# Fitting a minibinder to a helical surface on a DUF3077 protein

The surface this binder covers is a strip of helices, rich in leucine and alanine, with an acidic patch at one end and an arginine at the other. It belongs to a DUF3077 domain-containing protein from Pseudomonas, and the 94-residue minibinder lays two helices against it. Every structure and binding outcome here comes from computation rather than experiment.

Target sequence: MKDQTNLAAYQSLQRASQLLDTASVLAAETSDANQQLCRALNQAVALLTETSRTLVEDSLLEMKLRFQVNA

Starting binder: NEKEKEKEEKEIALLMLSVILKLLKAAKKEDSEKKRKVIRIAIRVLVEELIYKLEKIKDPTEVLREVLRQAKENPEFAPYAIEIIGSVIKKKKQ

The predicted pose of the binder on its target:
């Protein structure tokens, strides 16, 4: 049980890291993009960043609840 | 609360769909192979994230209906729509 809970939190953080890496690649390509592509890439970056933040928050909440149960 | 959180998740899913469609339109106009590859990466990741989010939503019917509607209006989106609807329906049957 404890090992599977730690694995779930680790996997959420790993997914967040992968999404941020993708967002970084997209952001790098905005500098020489036309206006339409730049707008679409910026919207994609915003979505990926927000999704990553939610995954991190989910992991932090899971860790906090686990500490409260164990205490 | 749970109802408000699910409504917010549906709104985010619809926004993801909107961005996928914008990227597909941008790809049709893009001459640069490097930029087309970047666009394809963005689309692939967003499609996967949309599927994941819809699997978590209790009743994704509204969003799936919109995915289908967009597929009928945008032929270039149809293969993605088939993947999204198919994956979500398969997961919900488990």
């Amino acid at each position: 049980m404890k090992d599977q809970t730690n694995l779930a939190a680790y996997q959420s953080l790993q997914r967040a890291s992968q999404l941020l890496d993708t967002a970084s690649v997209l952001a790098a390509e905005t500098s020489d993009a036309n206006q339409q592509l730049c707008r679409a890439l910026n919207q994609a970056v915003a979505l990926l960043t927000e999704t990553s933040r939610t995954l991190v928050e989910d992991s932090l909440l899971e860790m906090k609840l686990r500490f409260q149960v164990n205490a | 609360n749970e109802k408000e959180k699910e409504k917010e998740e549906k709104e985010i899913a619809l926004l993801m769909l909107s961005v996928i469609l914008k990227l597909l339109k941008a790809a049709k106009k893009e001459d640069s192979e490097k930029k087309r590859k970047v666009i394809r990466i963005a689309i692939r990741v967003l499609v996967e994230e949309l599927i994941y989010k819809l699997e978590k939503i209790k009743d994704p019917t509204e969003v799936l209906r919109e995915v289908l509607r967009q597929a009928k209006e945008n032929p270039e989106f149809a293969p993605y729509a088939i993947e999204i609807i198919g994956s979500v329906i398969k997961k919900k049957k488990q």

Each trial makes one or two replacements in the template, meaning the best design so far. Replacements are always in the binder, and target residues are labeled as such.

## Along the two binder helices

In trial 1, the predicted binding call for E30A with E49P is a large loss. Loop residue E30 only grazes target N34 and L37, while E49, in helix 2, forms a salt bridge with target R15 and rests on target L19. The variant has no reliable placement. Proline removes the charge and tends to break helices, which makes it the likelier culprit, though the pair is tested together.

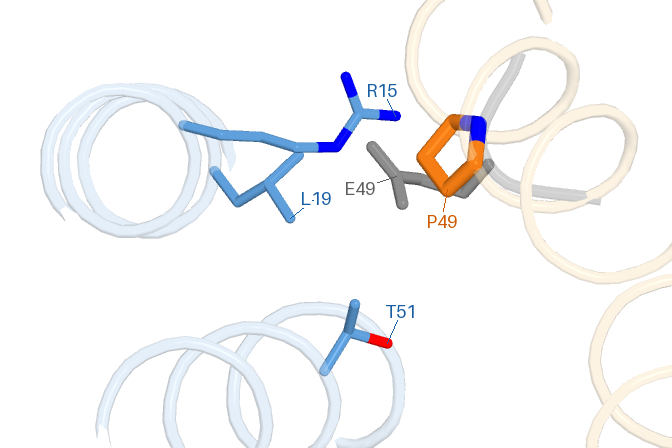
E49P, laid onto the earlier design's pose, with the old side chain in gray, the new one in orange and target R15, L19 and T51 in blue. These views use one predicted model apiece and draw its polar contacts as dashes; only those that persist from model to model count as bonds in the text.

When L23Y and A42V are modeled in trial 2, the complex is strongly destabilized. In the template, L23 sits against target A40, and A42 against target L26. Both replacements add bulk, and no convincing bound arrangement emerges, suggesting that at least one site lacks spare room.

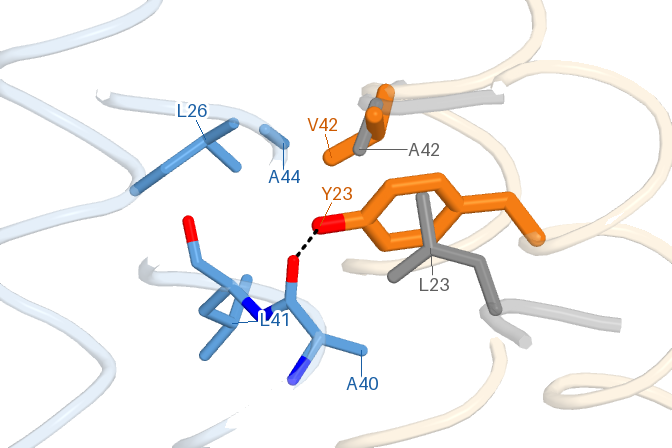
L23Y and A42V beside target L26, A40, L41 and A44.

## The charged ends and target Q43

Trial 3 brings E9R and Y52R, which are predicted to make the binder stick more tightly. Position 9 has no lasting contact before or after. R52 lies against target R15 as the tyrosine did, but now puts like charges close together, so the contacts don't explain the gain. Both replacements enter the template.

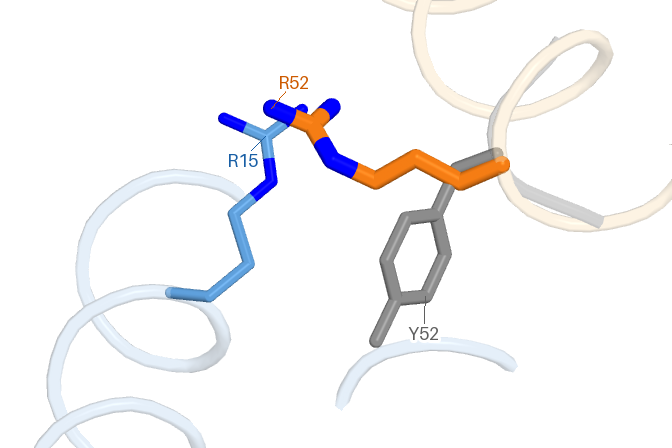
Y52R beside target R15.

For V19A with K34R, trial 4, the computed call is a gain. V19 touches target Q43, A44 and L47, whereas the smaller alanine keeps only Q43. K34 pairs with target E29, and arginine's broad charged tip bridges both E29 and D32.

Elsewhere, the backbone of binder L15 gains a hydrogen bond to target Q43, L46 meets target A44, and V38 loses target L26. The wider charge pairing, a closer seating of helix 1, or both could be responsible. Both replacements are carried forward.

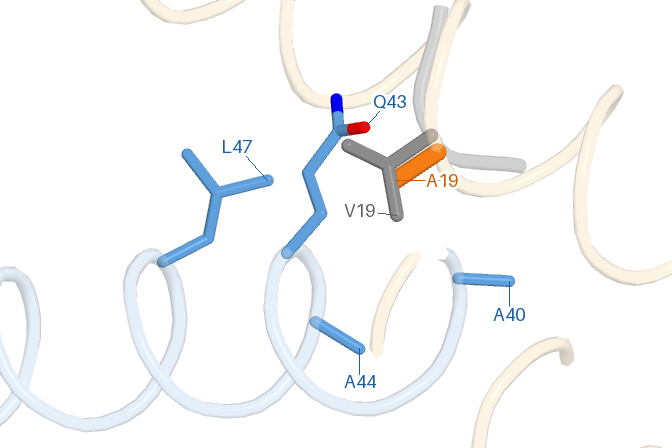
V19A among target A40, Q43, A44 and L47.

Modeling R34Q with K35M in trial 5 leaves the complex much less stable. Alongside the salt bridges of R34, the template's K35 holds target D32 through a salt bridge and a hydrogen bond to its backbone. The neutral variant cannot be placed with confidence, which suggests that positive charge anchors this end.

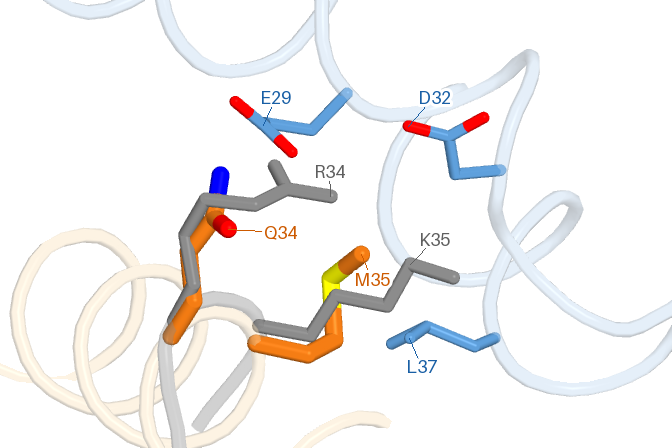
R34Q and K35M near target E29, D32 and L37.

Put simply, R52E and K53Q in trial 6 are expected to make the binder stick far less tightly. E52 trades the like-charge contact with target R15 for a salt bridge, and position 53 makes no stable contact either way. That looks favorable on paper, leaving the loss unexplained.

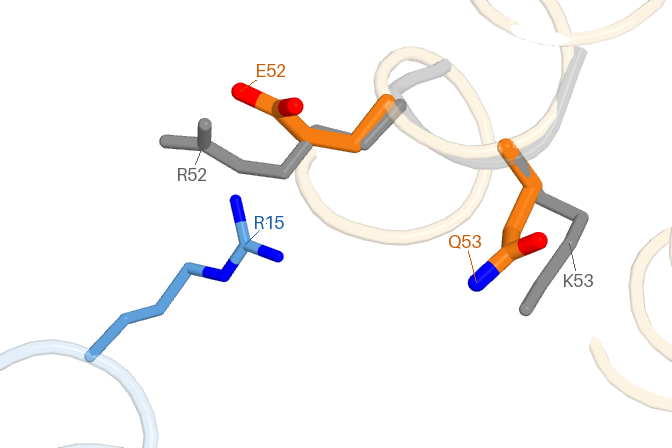
R52E and K53Q with target R15.

Trial 7 tests R52Q alone, and the predicted call is a loss. Glutamine still leans on target R15 and removes the apparent repulsion. Arginine seems to supply something these contacts don't reveal.

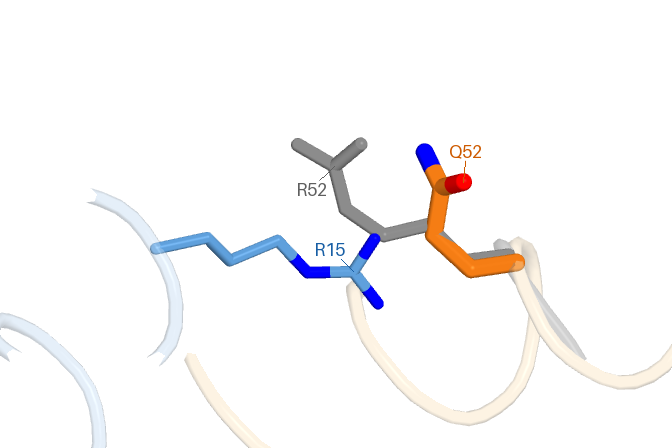
R52Q next to target R15.

With K35L and R52F in trial 8, the modeled complex is greatly destabilized. L35 rests against target E29 and gives up lysine's hold on target D32. F52 stays against target R15, while binder V38 slips off target V25. Losing the D32 pairing is a plausible cost, but so is losing R52.

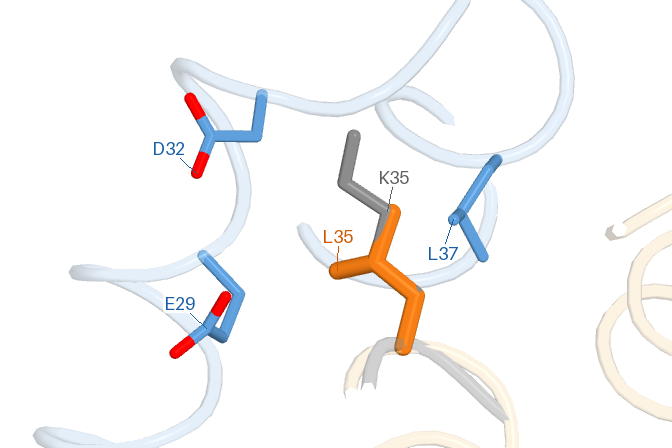
K35L with target E29, D32 and L37.

K53H, in trial 9, is predicted to leave the binder sticking about as before. Where lysine has no persistent contact, histidine just brushes target T51, and binder L46 loses touch with target A44. Position 53 appears peripheral, and the template keeps its lysine.

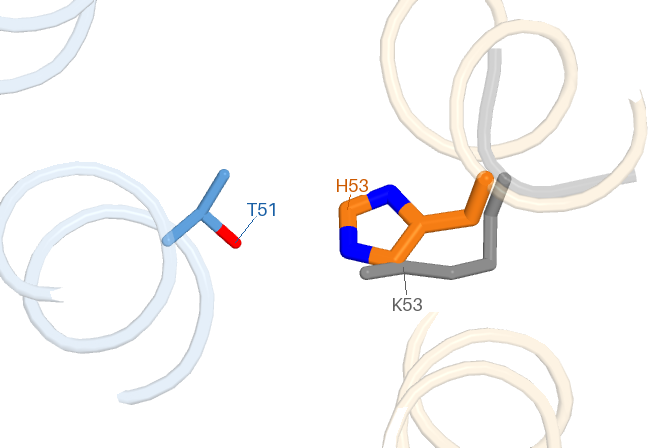
K53H near target T51.

The computed call for A26S with R34E, trial 10, is a heavy loss, with no dependable bound structure. Serine adds a polar group where A26 meets the greasy target L37. Glutamate puts a negative charge where R34 pairs with target E29 and D32. Repulsion is a natural explanation, although serine may contribute.

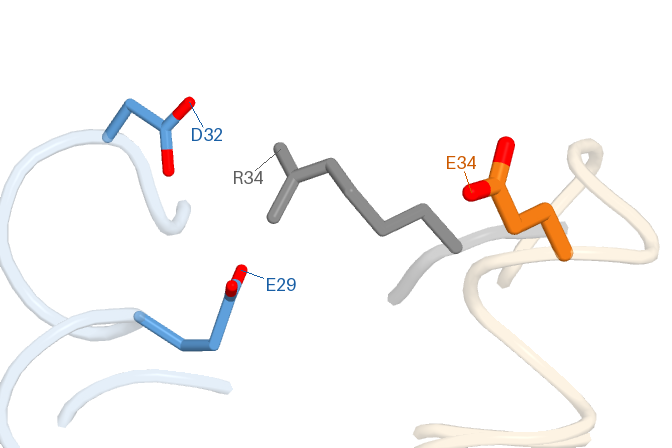
R34E, laid onto the earlier design's pose, facing target E29 and D32.

When K35D is modeled alone in trial 11, the complex is severely destabilized. A long, positive partner for target D32 becomes a short, negative one, and the binder no longer finds a clear position. This single replacement is the most direct evidence that the acidic patch favors a complementary charge.

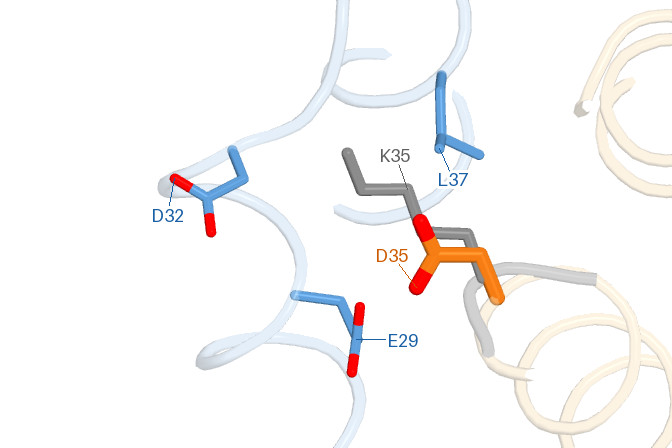
K35D near target E29, D32 and L37.

## The nonpolar middle and its borders

Trial 12 combines L46M and R52M, and the binder is expected to hold on much more weakly. L46 contacts target A44 and L47, and methionine keeps these while reaching target L48. M52 remains against target R15. The contacts offer no clear cause, and the effect of M46 cannot be separated from the removal of arginine.

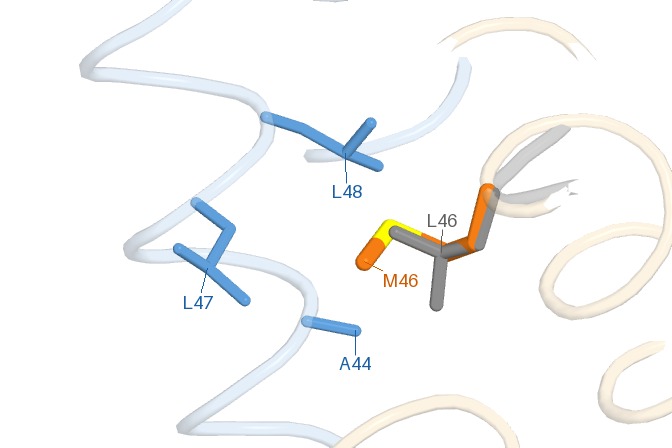
L46M against target A44, L47 and L48.

For V38K in trial 13, the prediction is a large loss. Valine nestles against target V25 and E29, while the lysine variant yields no trustworthy placement. Lysine might look like a partner for that glutamate, but this site probably needs compact, nonpolar packing.

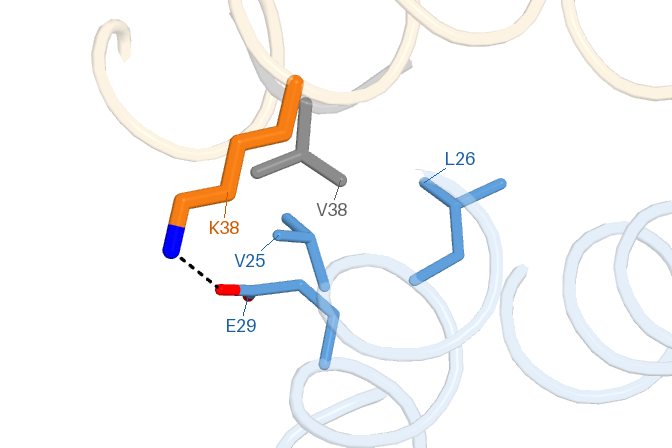
V38K beside target V25, L26 and E29.

Once M16F and L23K are modeled in trial 14, the complex is far less stable. In the template, M16 covers target L47 and L23 covers target A40, and the variant's position is uncertain. Burying a charge at 23 could be costly, as could fitting a rigid ring at 16.

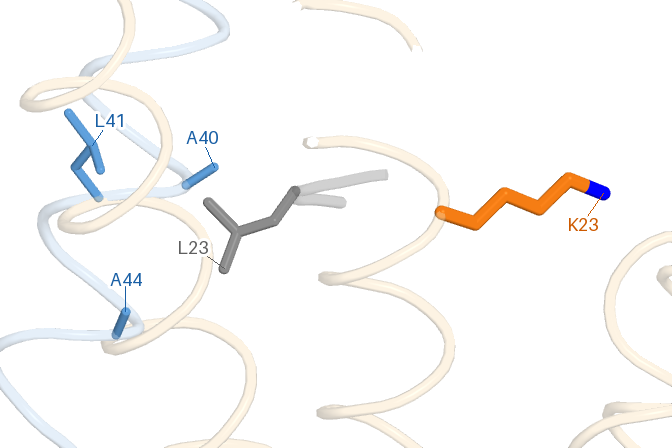
L23K, laid onto the earlier design's pose, with target A40, L41 and A44.

In trial 15, I41L makes for tighter predicted binding. Isoleucine hardly reaches target T22, whereas leucine settles against it, and binder V38 regains target L26. The two side chains are the same size, so moving the branch farther from the backbone probably improves the fit. L41 joins the template.

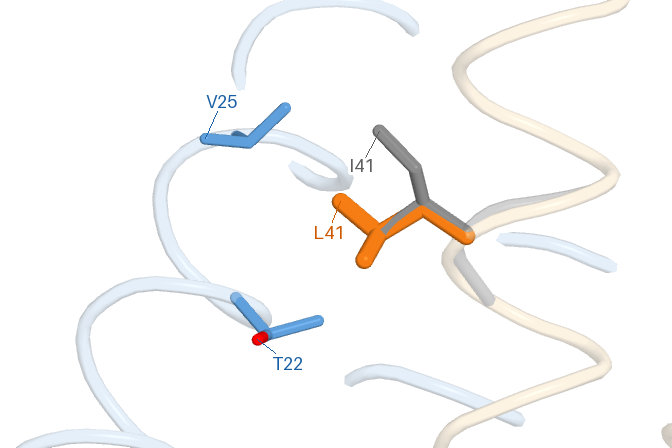
I41L beside target T22 and V25.

The computed call for R52E alone, trial 16, is a loss. Glutamate again forms a salt bridge with target R15 in place of the like-charge contact, but binder V38 loses target V25. The new pairing may come at the expense of packing elsewhere. The template keeps R52.

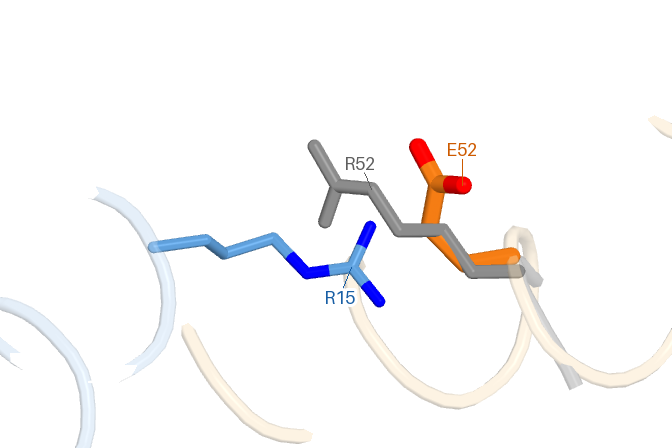
R52E facing target R15.

## The whole interface

The best design is the one from trial 15, carrying E9R, V19A, K34R, I41L and Y52R. It is predicted to bind far better than the start, and its interface is modeled with confidence.

Final binder: NEKEKEKERKEIALLMLSAILKLLKAAKKEDSERKRKVIRLAIRVLVEELIRKLEKIKDPTEVLREVLRQAKENPEFAPYAIEIIGSVIKKKKQ

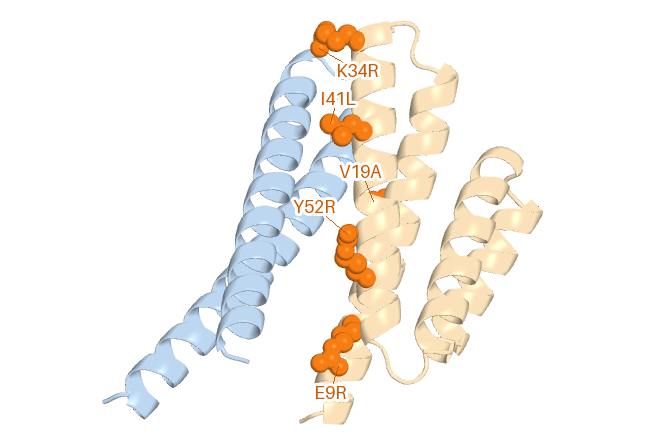
The final complex, with the target in pale blue, the binder in pale orange and side chains that differ from the start as orange spheres.

At the acidic end, the predictions favor long, positive side chains: binder R34 for target E29 and D32, and binder K35 for target D32. Every variant that neutralizes or reverses either charge fares much worse.

Across the middle, they favor closely fitted nonpolar residues. On helix 1, L15 and M16 cover target L47, L23 meets target A40, and A26 meets target L37. Small A19 sits against target Q43, which also hydrogen-bonds to binder K22 and the L15 backbone. On helix 2, V38 and A42 share target L26, I39 meets target L37, L41 and V45 share target T22, and L46 spans target A44, L47 and L48.

Near target R15, the predictions prefer arginine at binder position 52 to glutamine or glutamate, despite what simple charge matching suggests. They also argue against aspartate at 35 and lysine at 38. With less certainty, since the evidence comes from paired replacements, they discourage extra bulk or charge in the nonpolar middle and proline at 49 in helix 2.